# Tuning a minibinder against an archaeal protein

The target is the plant O-methyltransferase dimerisation domain-containing protein from a Nitrososphaerota archaeon.

Target sequence: MSASSNISPEPIFQMITGFWVSKALMAAVELEVFTKISGKQATLQQLQDILEMEQRPTDVFATSLASLGLLKVTTENGRRLYSNSALADLFLDKNKSSYMGDIVTMFDKRLYKGWDKLVLALKTNKPVSGTKDKQTC

Starting minibinder: MELYDHIVVGVAQNRGVKFIKENKDAKPVREMLLEKLKDFAKNTKDERLKALAEHTIRKLEAIQ

Predicted complex (target, then binder):
Amino acid sequence: MSASSNISPEPIFQMITGFWVSKALMAAVELEVFTKISGKQATLQQLQDILEMEQRPTDVFATSLASLGLLKVTTENGRRLYSNSALADLFLDKNKSSYMGDIVTMFDKRLYKGWDKLVLALKTNKPVSGTKDKQTC
Amino acid sequence: MELYDHIVVGVAQNRGVKFIKENKDAKPVREMLLEKLKDFAKNTKDERLKALAEHTIRKLEAIQ
């Protein structure tokens, strides 16, 4: 069996799609989704009202968070109800002592944007000190 | 297509399929994800993103 004939591109697709997962989590923390719905089971309309967002972006975003295991979804009387998963409830709700959203925010606001310059940094072998003002949000 | 429409494709491909395979109570999420991915695949003008969405759909449909 030839290893080259059995090599799948799946790991490459996983690597290049990773930034979507990071940005989804970062957006959820910025929007305070898990704090705002803590202790609640919300319909899609209730999520729209809480997040102050239109139906379609709320629906797509909530589906994405559910598929990451950050929101739980149940069905009652033909309606979907969203709530925090145990993971999000423990670590992404600001009212919990175990909250780790500050690290998520730091990655999002201070670090993420600078990664657009990675190839340049590698080619120039320069410290990133000249980008400090980009970290202040 | 809006920026947020792309997010469901990438999230599903990167983590969502694996999460659903590993969590028996995620069946409503599997159905929701299929709905969004099929809509994305039908409406996107980007052939590479369409192919990624269709690949992800096939993986989800294979889950029992």

All structures and outcomes here are computed by a structure prediction model, and none has been measured.

## Round 1: What does V11F do?

The binder's V11 sits in helix 1, nestled among target residues W20, V21, S64 and L68. With phenylalanine there, predicted affinity is far lower than for the parent sequence, meaning the best design so far. The model cannot place the binder with confidence, which suggests that the ring is too large for this site. A change is kept only when it improves the prediction, so valine stays.

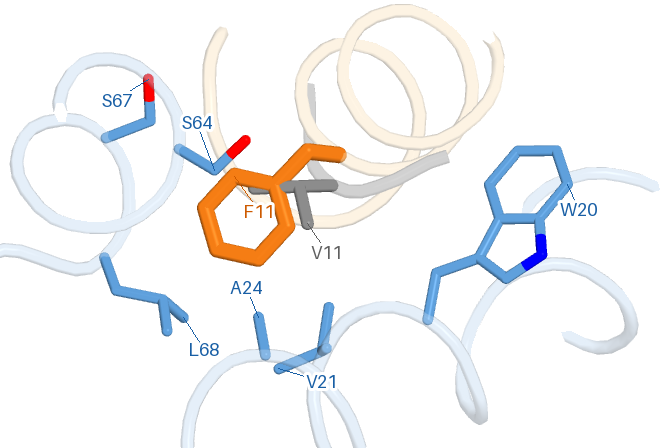
V11F, with the old side chain in gray, the new one in orange, and target residues including W20, V21, S64 and L68 in blue. Only one of the repeated predictions is pictured each time, with dashes for its possible hydrogen bonds; the discussion ignores those that don't recur across predictions.

## Round 2: How does H55Q fare?

In binder helix 3, H55 hydrogen-bonds to the target's E10. Swapping it for glutamine leaves predicted affinity about where it was. Q55 only grazes E10, so the original bond probably contributes little.

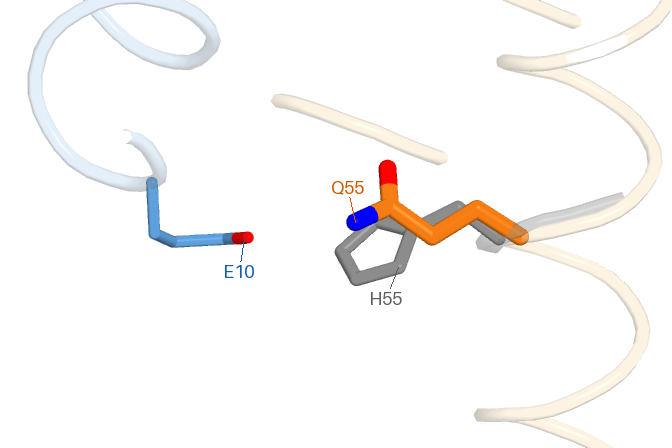
H55Q beside the target's E10.

## Round 3: What happens with F19D?

The ring of F19, in binder helix 1, lies against target S67 and G69. Aspartate in its place is disfavored by the calculation. D19 makes only faint contact with target S67 and L68, and several contacts shift elsewhere. A short, charged side chain likely cannot cover this patch as a broad ring does.

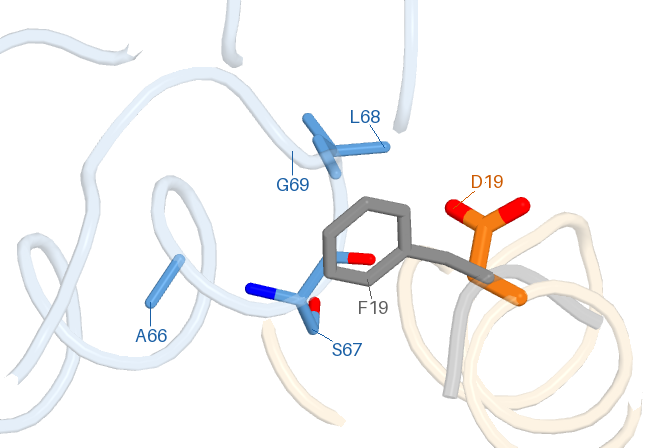
F19D with target residues A66, S67, L68 and G69.

## Round 4: What about F19Y?

This change adds a hydroxyl to the same binder ring over target S67 and G69. The variant is predicted to bind about as well as the parent sequence, which keeps F19. Tyrosine preserves those contacts, supporting the idea that the ring is what matters.

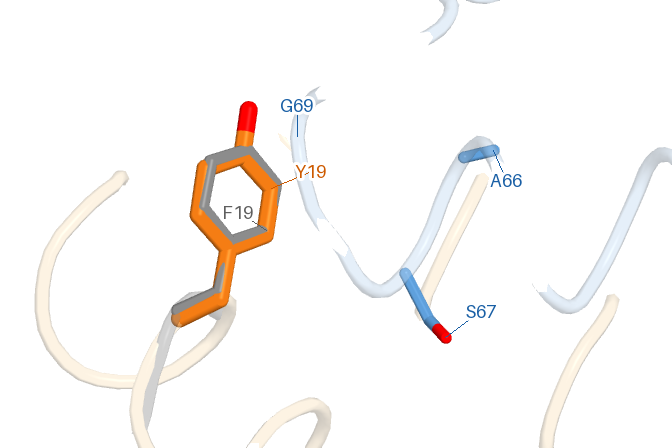
F19Y near the target's A66, S67 and G69.

## Round 5: What does the charge reversal E35K do?

E35, in binder helix 2, forms a salt bridge with target R80. The calculation has no real preference between glutamate and lysine here. K35 finds no lasting partner on the target, so the bridge appears dispensable, perhaps because water competes well for these charges.

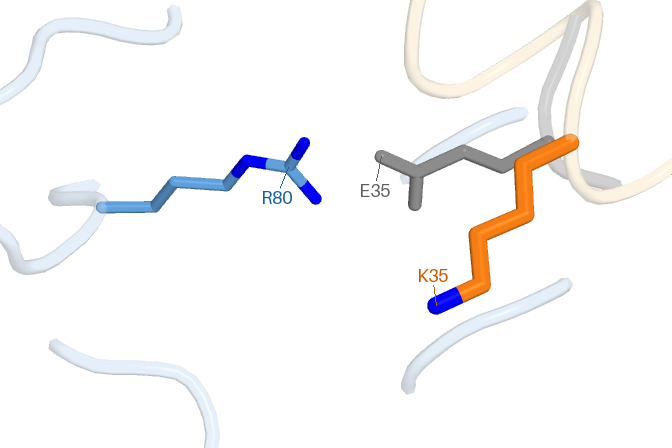
E35K and the target's R80.

## Round 6: How does D5I compare?

Another salt bridge joins D5 in binder helix 1 to target R56. With isoleucine instead, predicted affinity is essentially unchanged. I5 merely brushes target R56 and V60, so this charge pair also seems to bear little load.

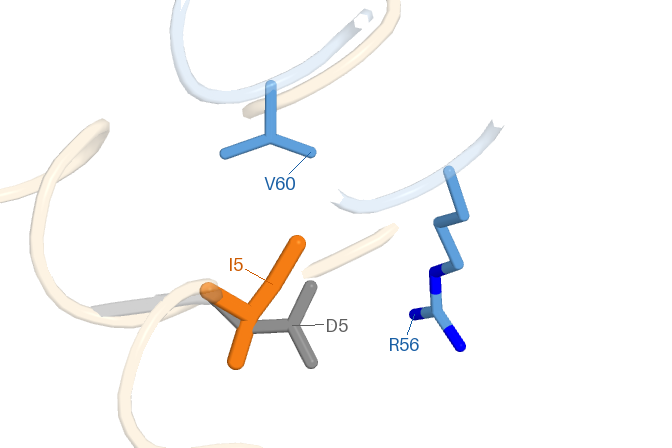
D5I alongside target residues R56 and V60.

## Round 7: What comes of V29R?

V29, in binder helix 2, rests against target A66, S67 and V73. The arginine variant is a poorer predicted binder. R29 hydrogen-bonds to the target backbone at A66 and L71 but gives up the packing with S67 and V73, and the binder's F19 loses S67 too. The new bonds apparently do not repay the loss of a compact nonpolar fit.

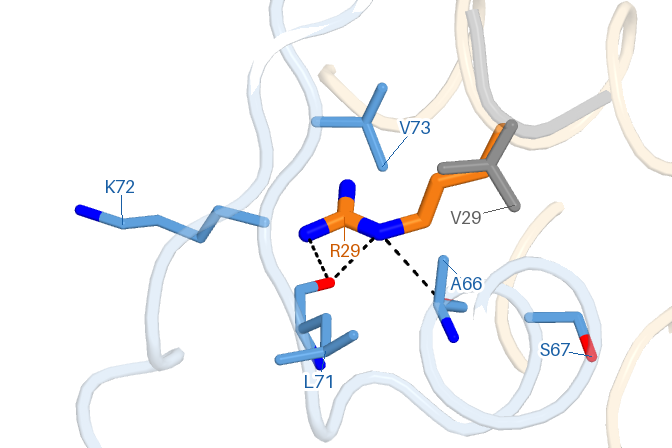
V29R among target residues A66, S67, L71, K72 and V73.

## Round 8: What is the effect of G10Q?

G10, in binder helix 1, has no side chain and only skims target T17 and W20. Glutamine here lowers predicted affinity. Q10 presses against both residues, but the binder's I7 loses target A24 and its V11 loses W20. The added bulk may push the helix out of its seat.

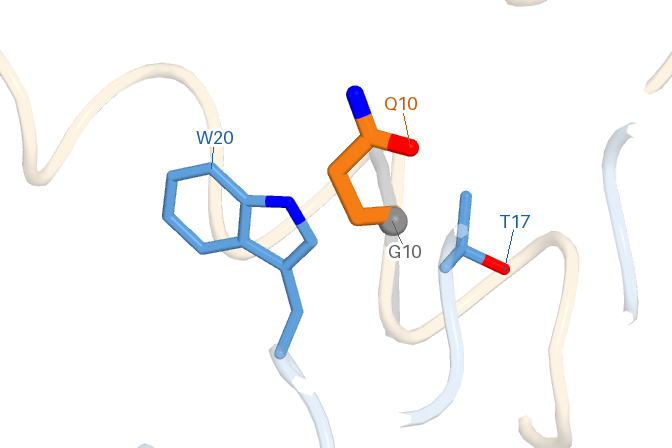
G10Q facing the target's T17 and W20.

## Round 9: Where does P28W lead?

P28, in binder helix 2, touches target V73. Tryptophan is neither favored nor disfavored by the calculation. W28 contacts target T75 instead, and the binder's I7 loses target A24. The large ring seems to trade contacts without a net gain.

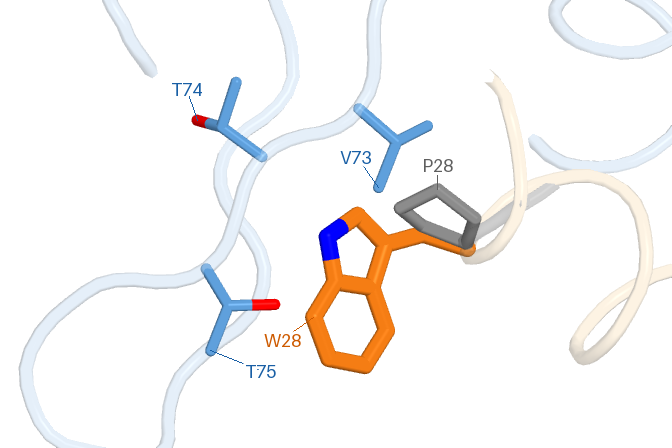
P28W with the target's V73, T74 and T75.

## Round 10: How does M32N turn out?

From binder helix 2, M32 reaches target T63, V73, R80 and Y82. The asparagine version is predicted to bind worse. N32 hydrogen-bonds to R80 and stays against it, but lets go of the others. Methionine's long, flexible, nonpolar chain probably fills space that a short amide leaves empty.

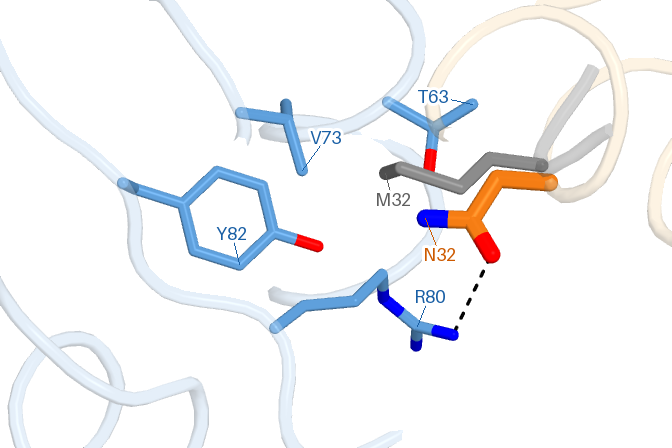
M32N amid target residues T63, V73, R80 and Y82.

## Round 11: What does V29I do?

This change adds one carbon to the binder valine that meets target A66, S67 and V73. Predicted affinity holds about level, and valine is retained. I29 keeps the same partners. Set beside V29R, this suggests that the site suits a modest, branched hydrophobic residue.

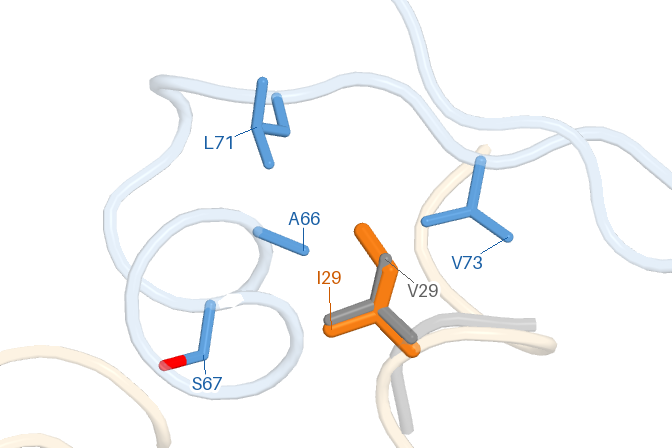
V29I next to target A66, S67, L71 and V73.

## Round 12: What happens with G10L?

The binder's G10, in glancing contact with target T17 and W20, now becomes leucine. The calculation disfavors it. L10 leans on those residues, while the binder's H6 loses target W20 and its V11 loses W20 and S64. Since polar and nonpolar replacements both fall short, size is the likely problem.

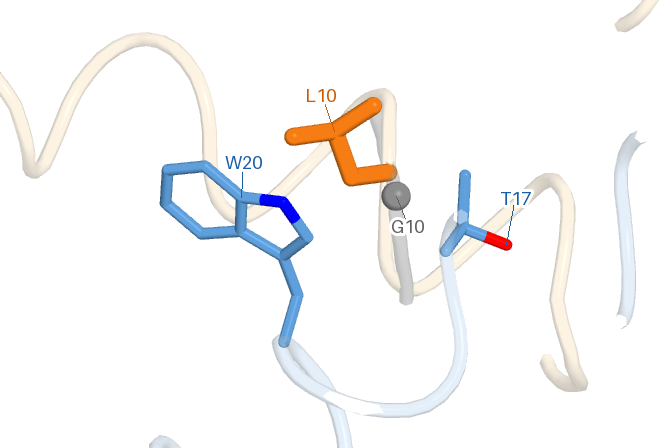
G10L opposite target residues T17 and W20.

## Round 13: How does N14F fare?

N14, in binder helix 1, hydrogen-bonds to target T17 and the backbone of Q14, and also touches V21. Phenylalanine makes the design a poorer predicted binder. Its ring lies along target Q14, G18 and V21 but cannot reproduce the amide's hydrogen bonds, which probably help position the helix.

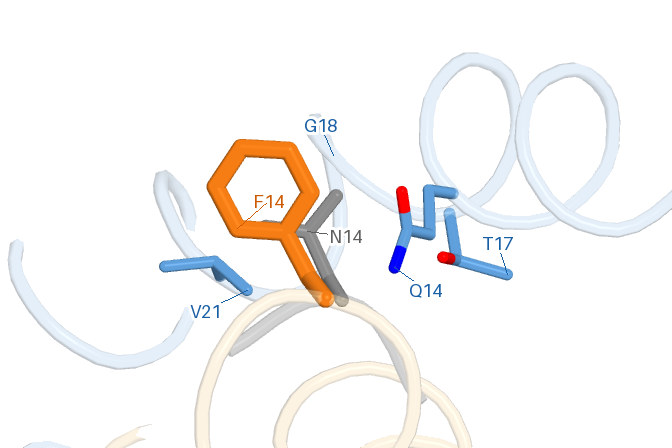
N14F with target residues Q14, T17, G18 and V21.

## Round 14: What comes of Q13F?

The neighboring binder residue, Q13, hydrogen-bonds to target E10 and lies against target F13 and T17. With phenylalanine here, the design is predicted to bind better and becomes the parent sequence. The ring contacts the target's E10, F13, Q14 and T17, and the residue's backbone hydrogen-bonds to Q14. Broader packing, including against the target's own aromatic ring, plausibly outweighs the bonds to E10 lost from this position and from binder H55.

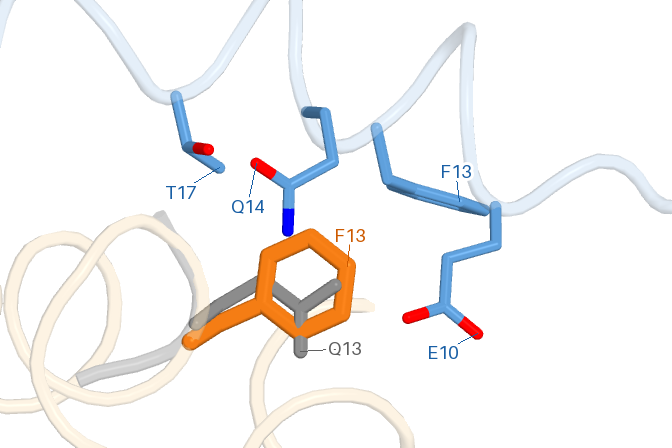
Q13F against the target's E10, F13, Q14 and T17.

## Round 15: What is the effect of H6Y?

In the parent sequence carrying Q13F, H6 of binder helix 1 only just reaches target W20. Predicted affinity is higher with tyrosine, and H6Y is carried forward. Y6 touches W20 just as lightly, so its own contacts do not explain the gain. Elsewhere, binder V8 picks up target S64 and binder K36 picks up V60, while other contacts drop away.

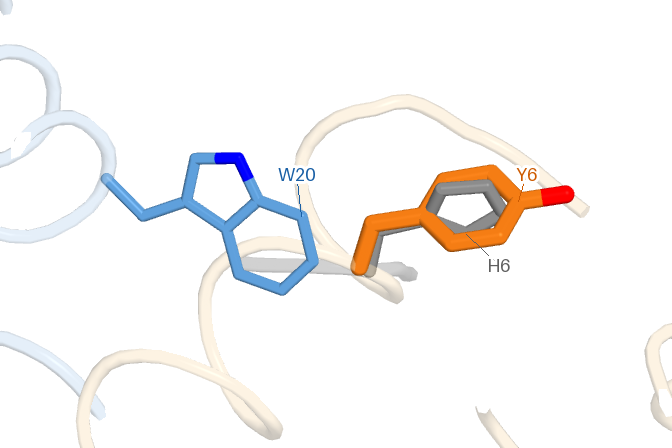
H6Y beside the target's W20.

## Round 16: How does F19Y behave in this background?

With Q13F and H6Y in place, the binder's F19 still covers target S67 and G69. Tyrosine again makes little difference to predicted affinity and is not adopted. Y19 has the same partners, and its hydroxyl seems to add nothing.

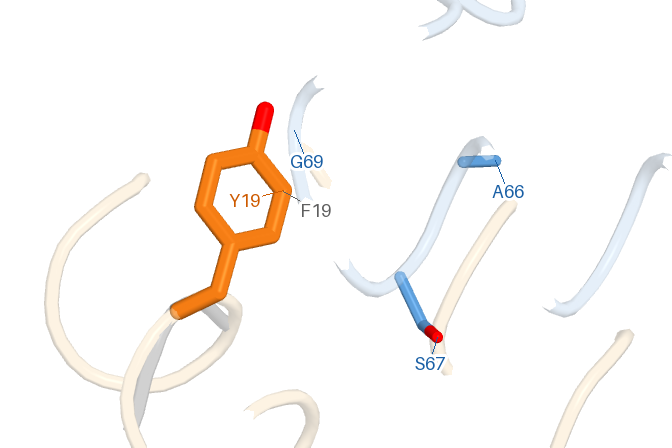
F19Y shown with target A66, S67 and G69.

## Round 17: Where does L33Q lead?

L33, in binder helix 2, sits against target T63 and S67. Glutamine is favored by the calculation and joins the parent sequence. Q33 stays against S67 and hydrogen-bonds to it, so an amide may suit this polar spot better than a hydrocarbon does. Other shifts could contribute, including a new salt bridge from binder E31 to target R80 and firmer contact between binder Y6 and target W20.

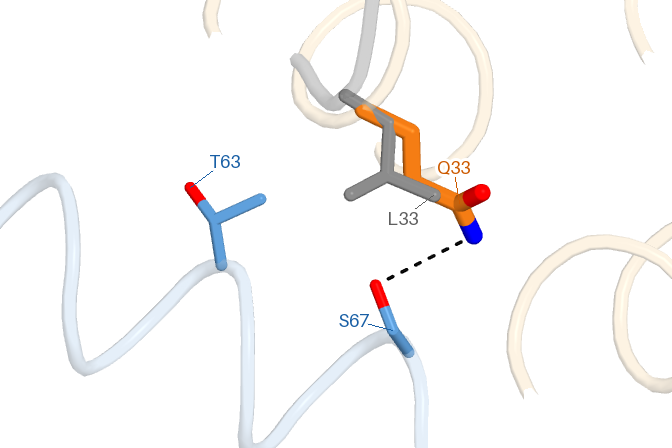
L33Q near target residues T63 and S67.

## Round 18: What does H55Y do?

In the current parent sequence, the binder's H55 once more hydrogen-bonds to target E10. The tyrosine variant is predicted to bind about equally well, so histidine remains. Y55 bonds to E10 and rests against it, but the binder's K59 loses its salt bridge to that residue. The effects may cancel.

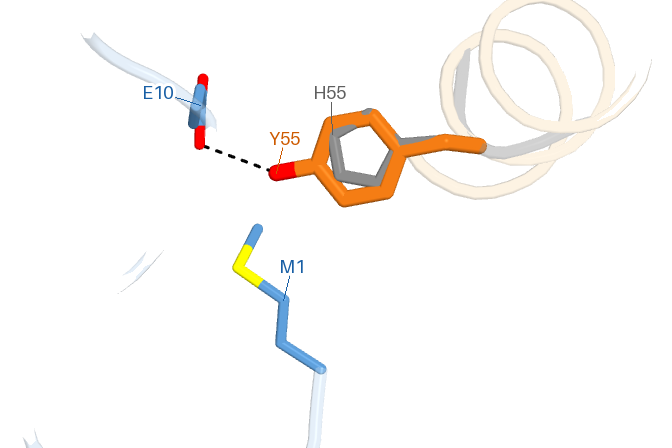
H55Y with the target's M1 and E10.

## Round 19: How does F13M compare?

The binder's F13 now contacts target E10, F13 and Q14. Replacing it with methionine lowers predicted affinity, so phenylalanine stays. M13 reaches the same residues and makes a backbone hydrogen bond to Q14, so local contacts alone do not explain the drop. A rigid ring may fit better than a flexible chain, and contacts lost elsewhere, with target T63, S64 and S67, may also matter.

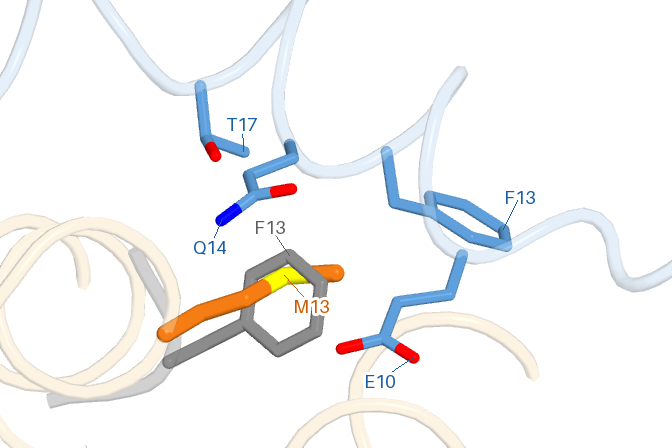
F13M among the target's E10, F13, Q14 and T17.

## What does this target want from a binder?

The best design overall combines Q13F, H6Y and L33Q. It is predicted to bind far better than the starting minibinder, and its interface is modelled with confidence.

Final sequence: MELYDYIVVGVAFNRGVKFIKENKDAKPVREMQLEKLKDFAKNTKDERLKALAEHTIRKLEAIQ

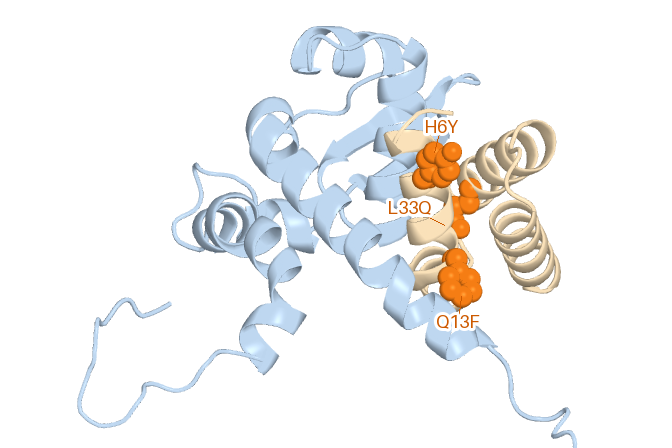
The final complex, with the target in pale blue, the binder in pale orange, and side chains that differ from the start as orange spheres.

Along binder helix 1, the predictions favor small residues in the middle and aromatic ones on either side. Position 10 does best as glycine opposite target T17 and W20, and position 11 as valine against target V21, S64 and L68. The preferred rings are tyrosine at 6 near target W20, phenylalanine at 13 against the target's F13, and phenylalanine or tyrosine at 19 over target S67 and G69. Position 14 favors asparagine, with its hydrogen bonds to target Q14 and T17.

On binder helix 2, they favor valine or isoleucine at 29 against target A66 and V73, methionine at 32 reaching toward target Y82, and glutamine at 33 as a partner for target S67. Binder positions 5, 28, 35 and 55 tolerate the changes tried, even when a salt bridge or hydrogen bond is lost.

The calculation disfavors added bulk at binder position 10 and especially at 11, the charged replacements tried at 19 and 29, methionine in place of the ring at 13, phenylalanine at 14, and a short polar residue at 32. A new hydrogen bond appears to help only when the surrounding packing largely survives.